User: My target is the ACT-like domain of the biosynthetic L-threonine dehydratase IlvA from Staphylococcus aureus: HYFILNFPQRPGALREFVNDVLGPQDDITKFEYLKKSSQNTGTVIIGIQLKDHDDLIQLKQRVNHFDPSNIYINE

The starting design is an 89-residue minibinder: GAAEKILSLFRKNVPLDDGGGISRKNALRMIDIMDEYPAEVRAFVAERTNDKSYLNAPDTEVFSAAFRLYQEEFLPRVKAKKKGGKKHQ

Folding the sequences together gives this model.
Amino acid sequence: HYFILNFPQRPGALREFVNDVLGPQDDITKFEYLKKSSQNTGTVIIGIQLKDHDDLIQLKQRVNHFDPSNIYINE
Amino acid sequence: GAAEKILSLFRKNVPLDDGGGISRKNALRMIDIMDEYPAEVRAFVAERTNDKSYLNAPDTEVFSAAFRLYQEEFLPRVKAKKKGGKKHQ
Repeated sequence: HYFILNFPQRPGALREFVNDVLGPQDDITKFEYLKKSSQNTGTVIIGIQLKDHDDLIQLKQRVNHFDPSNIYINE
Repeated sequence: GAAEKILSLFRKNVPLDDGGGISRKNALRMIDIMDEYPAEVRAFVAERTNDKSYLNAPDTEVFSAAFRLYQEEFLPRVKAKKKGGKKHQ
């Protein structure tokens, strides 16, 4: 599963993502900065591997809360 | 140098899975290293990419590059360790 985000470039945003969006059993498989999207955001593609596929809907909800403009790529 | 120091810290504290994925716990450890050694992590990335713009880059860019470089370093070492078991005298 992949998400394209406009990722905040403020201090603590990385830690916020890992703590609040990533599930405790999920792994990041890709975290690639693609381009600057504004003064305070950058476009990132994030790959996430779920241990429990039943958690996908909740993961999408947490990603939407973090960045409402995200694009989910069905993998 | 800074590069050897940072890779040593990642190897000791940030194990990746067999496919190069990073758990939530280990991602937090990598972020902790970035916060404790911000100039050194940036120097590591700048040196290995030959791109001095990383010396002043936002955390998102630095993390992206550091993670990719570490994945590239980690995956060959895991395969070499499996092959280089006790086959030699």

How does it sit?

Expert: The structures and binding effects here, however plausible, are computed rather than measured. The binder's helix 2 lies against target L14, R15 and V18, with binder D32 and D35 forming salt bridges to R15. Helix 5 covers the target strand from I28 to Y33, and binder loop residue I22 hydrogen-bonds to target I28, backbone to backbone. This design is the first baseline.

User: Binder G21 grazes target I28 and T29, I22 rests on I28, I31 on L14 and R15, and P58 on Q9. Would you expect G21N+I22L+I31K+P58T to destabilise the complex?

Expert: No, predicted stability stays about the same, and the baseline stands. N21 hydrogen-bonds to target Q49, while L22 keeps the backbone bond but loses its packing. K31 and T58 retain the old contacts, so gains and losses may cancel.

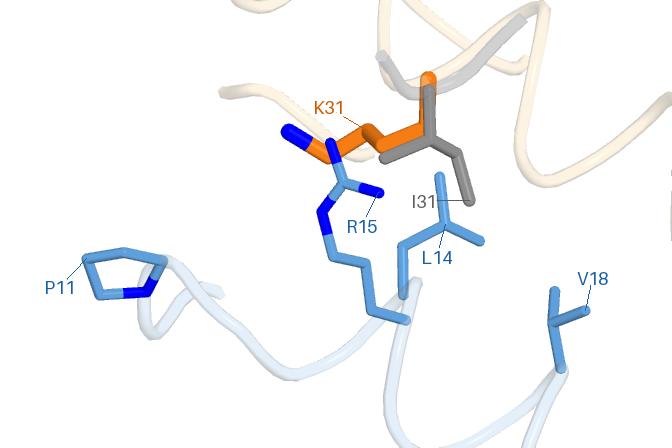
I31K beside target L14, R15 and V18, with the old side chain gray, the new one orange and target residues blue. Only one of the repeated predictions is pictured each time, with dashes for its possible hydrogen bonds; the text goes by what most predictions agree on, which may be fewer bonds.

User: I'm thinking about P58T+F67S. P58 touches target Q9, and F67 spans target I28 to F31. Worth it?

Expert: Probably not; binding is predicted to fall. T58 adds a hydrogen bond to Q9, but S67 hardly reaches F31, and binder Q71 loses its bond to target T29. Serine is probably too small to replace the ring covering that strand.

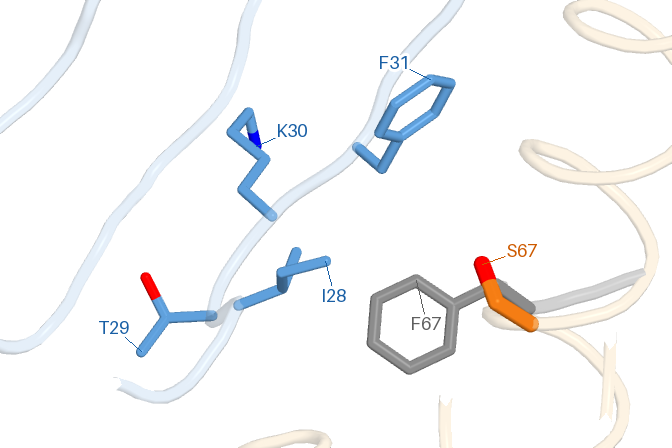
F67S with target I28, T29, K30 and F31.

User: Any binding benefit from I31E+E61F? I31 lies against target L14 and R15, and E61 against target Y33.

Expert: None; the pair is a predicted liability. E31 forms a salt bridge with R15 and F61 still meets Y33, but binder S64 loses its bond to the Y33 backbone and F67 slips off target F31. Poorer seating of helix 5 may outweigh the new charge pair.

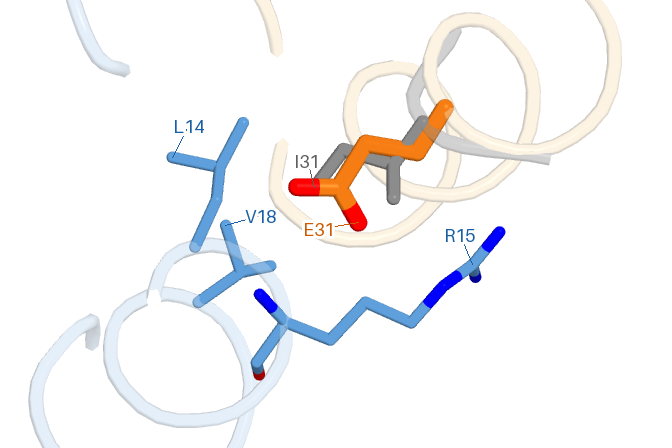
I31E with target L14, R15 and V18.

User: G21 only brushes target I28 and T29, while binder L28 touches target V18. Is G21A+L28F likely to hurt the interaction?

Expert: No, it is predicted to help slightly, and this becomes the baseline. A21 rests on T29, and F28 reaches across target R15, V18 and N19. Either residue's added contact could explain the small gain.

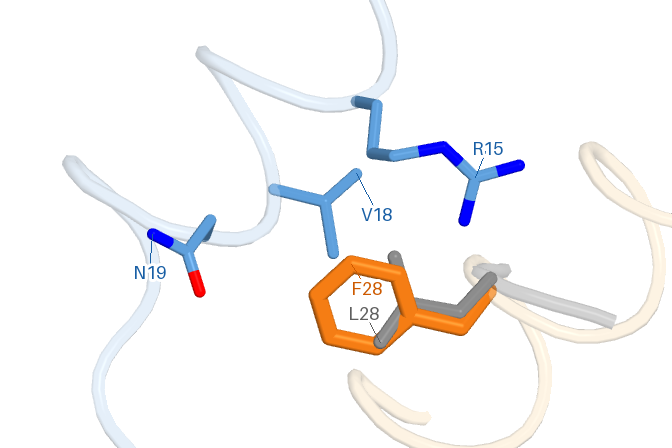
L28F with target R15, V18 and N19.

User: Binder A27 and I31 meet the target helix around V18, D32 pairs with target R15, and T60 touches target F7 and F31. Tighter or looser after A27Y+I31Q+D32W+T60I?

Expert: Much looser, by prediction. No reliable binding arrangement emerges, so contacts cannot explain it. Crowding by tyrosine or removal of the D32 charge are possible causes.

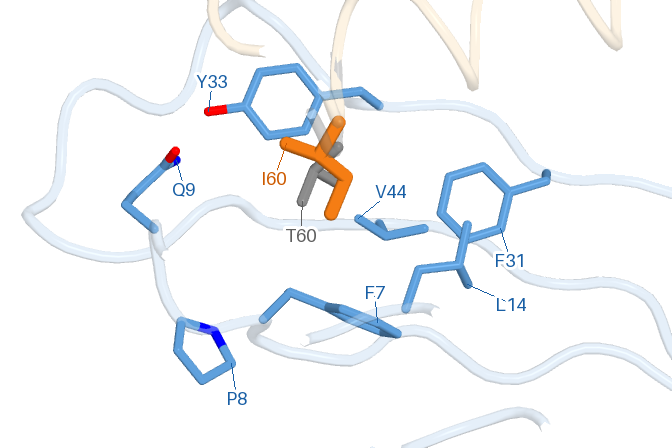
T60I with target F7, Q9, F31 and Y33.

User: S23 skims target D26 and D27, I31 meets the target helix, E61 touches target Y33, and F63 sits on target L14 and F31. If the baseline acquires S23F+I31Q+E61Y+F63Q, which way would binding move?

Expert: Sharply downward, the prediction suggests, again without a trustworthy placement. Putting polar glutamines at two hydrophobic contact positions may be responsible, though no mutation is isolated.

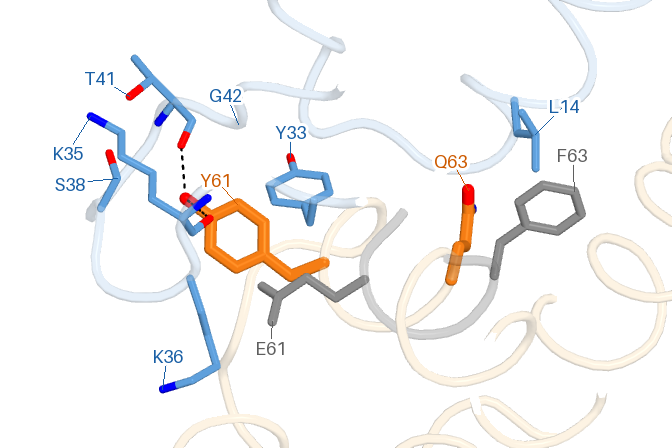
E61Y+F63Q with target L14, Y33 and nearby residues.

User: R24 hydrogen-bonds to the target backbone at V18, N19, L22 and D26, and E61 leans on target Y33. Would you expect R24K+E61R to destabilise the complex?

Expert: No, computed stability is about level, so the baseline stays. K24 keeps the bonds to target N19 and L22, and R61 still touches Y33. Both long side chains seem adequate substitutes.

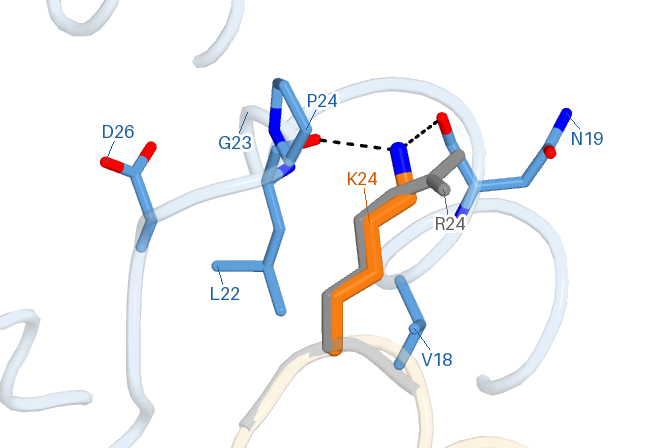
R24K with target V18, N19, L22 and D26.

User: Is G19K+A43R+E61R+V62I worth it? Of these positions, only E61 has a steady contact, with target Y33.

Expert: Not for binding; no real change is expected. R61 keeps that contact and the others still make no lasting ones, which probably explains the flat result.

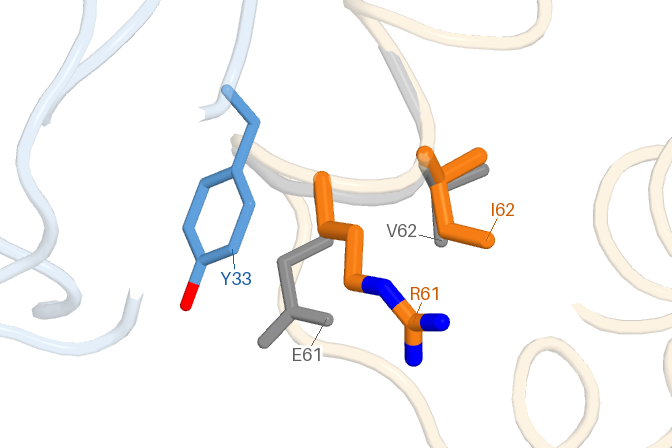
E61R+V62I with target Y33.

User: With T60 on target F7 and F31, and E61 on Y33, is there any benefit from T60V+E61R?

Expert: Yes, a predicted benefit, and this becomes the baseline. V60 nestles among target F7, Q9, F31 and Y33, while R61 stays on Y33. Valine replaces threonine's hydroxyl with a methyl, plausibly suiting this aromatic patch. Earlier designs with E61R were flat, so V60 is the likelier contributor, though it is not tested alone.

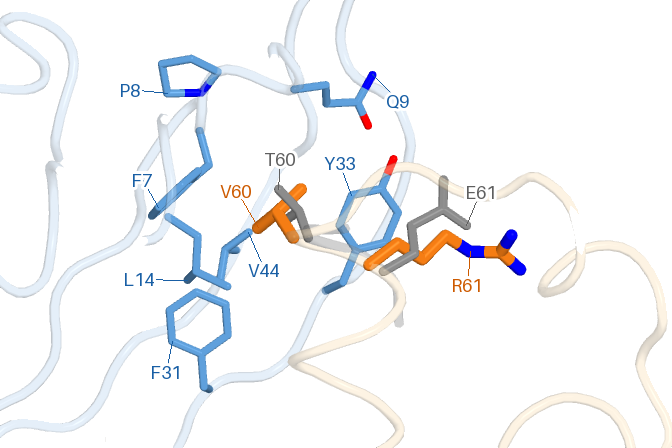
T60V+E61R with target F7, Q9, F31 and Y33.

User: Binder I22 holds target I28, binder F28 covers target R15, V18 and N19, and P76 and K83 have no steady target partner. Could you tell me whether I22L+F28Q+P76A+K83G is likely to hurt?

Expert: It is actually predicted to help, and all four mutations enter the baseline. L22 keeps just the backbone bond, Q28 hydrogen-bonds to N19, and A76 and G83 remain out of steady contact. Binder R24 trades backbone bonds for packing against target V18, G23 and P24. An amide may suit N19, but the cause cannot be assigned.

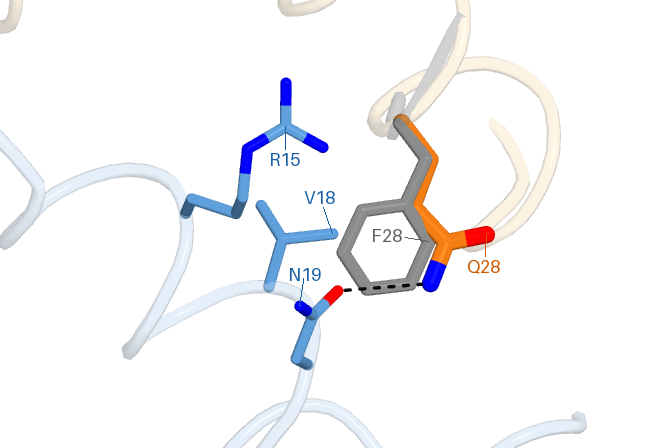
F28Q with target R15, V18 and N19.

User: D32 pairs with target R15, and F63 lies on target L14 and F31. Tighter or looser after D32W+F63Q?

Expert: Far looser in the prediction. W32 finds no stable partner, and Q63 scarcely reaches L14 or F31. Losing the salt bridge, the hydrophobic packing or both probably accounts for it. Each mutation also appears in an earlier design that fares very poorly.

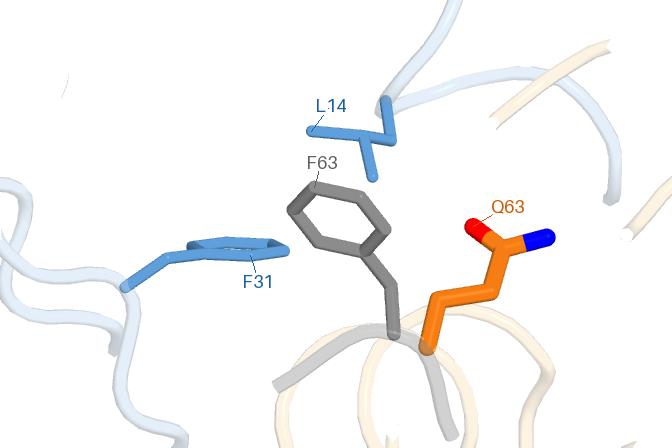
F63Q with target L14 and F31.

User: Binder Q28 bonds to target N19, and Q71 to the backbone of target T29. Supposing the baseline acquires Q28F+Q71R, where does binding go?

Expert: Probably nowhere; the prediction is flat and the baseline stays. F28 regains its contacts with target R15, V18 and N19, while R71 only grazes T29. Position 28 may accept either packing or hydrogen bonding, unless the mutations offset each other.

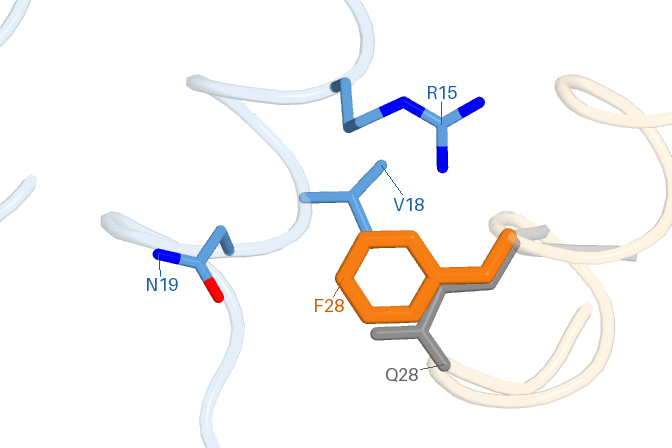
Q28F with target R15, V18 and N19.

User: Binder L22 bonds to the backbone of target I28, and V60 contacts target F7, Q9, F31 and Y33. Would you expect L22I+V60T to destabilise the complex?

Expert: Yes, it is predicted to be less stable. I22 recovers packing against I28, but T60 keeps only F7. That fits a preference for valine at 60, although position 22 may contribute.

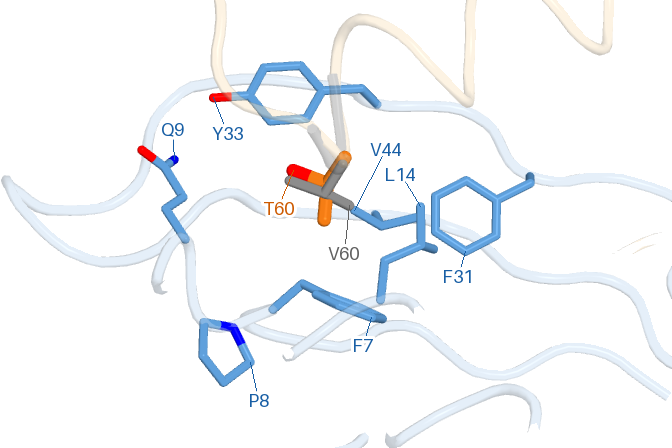
V60T with target F7, Q9, F31 and Y33.

User: A21 now rests against target D27, and P58 against target Q9. Would A21K+P58Y be worthwhile?

Expert: Not for binding; little change is expected, and neither is kept. K21 touches target D27 and T29 and hydrogen-bonds to Q49, while Y58 stays on Q9. The added contacts bring no evident gain, perhaps because binder F67 loses touch with target F31.

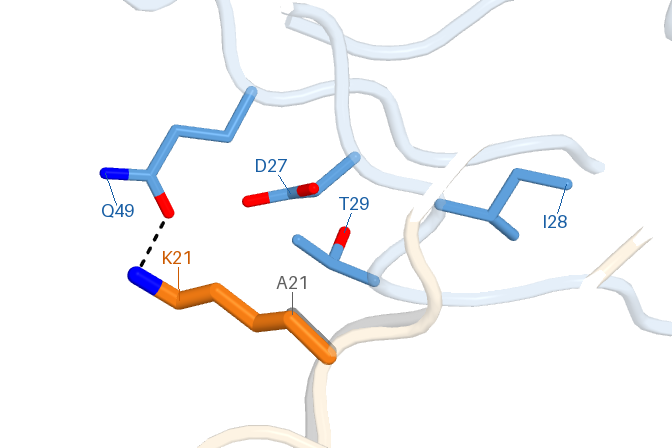
A21K with target D27, I28, T29 and Q49.

User: Which design is best overall?

Expert: The one carrying G21A+I22L+L28Q+T60V+E61R+P76A+K83G, which has a confidently modelled interface and is predicted to bind far better than the start: GAAEKILSLFRKNVPLDDGGALSRKNAQRMIDIMDEYPAEVRAFVAERTNDKSYLNAPDVRVFSAAFRLYQEEFLARVKAKKGGGKKHQ

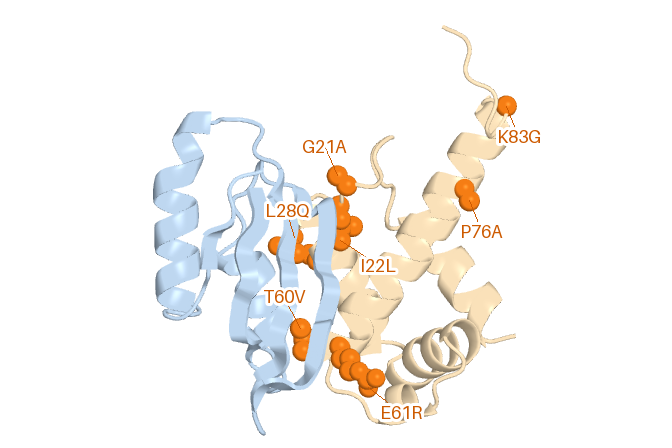
The whole final complex, with the target pale blue, the binder pale orange and side chains that differ from the start as orange spheres.

User: What does this target want from a binder?

Expert: The predictions favor hydrophobic cover from helix 5: valine at 60 against target F7, F31 and Y33, and phenylalanines at 63 and 67 over target L14 and the strand around F31. Binder L22, S64 and Q71 hydrogen-bond to that strand's backbone. On helix 2, they favor keeping small A27, hydrophobic I31, and acidic D32 and D35 facing target R15. Binder positions 21, 28, 58 and 61 look more tolerant, and 24 appears to accept arginine or lysine.

They disfavor designs that put small or polar residues at 63 or 67, or bulky aromatics at 27 or 32, and an extra salt bridge or hydrogen bond does not guarantee a gain. Because the mutations come in groups, each single-position preference remains an inference.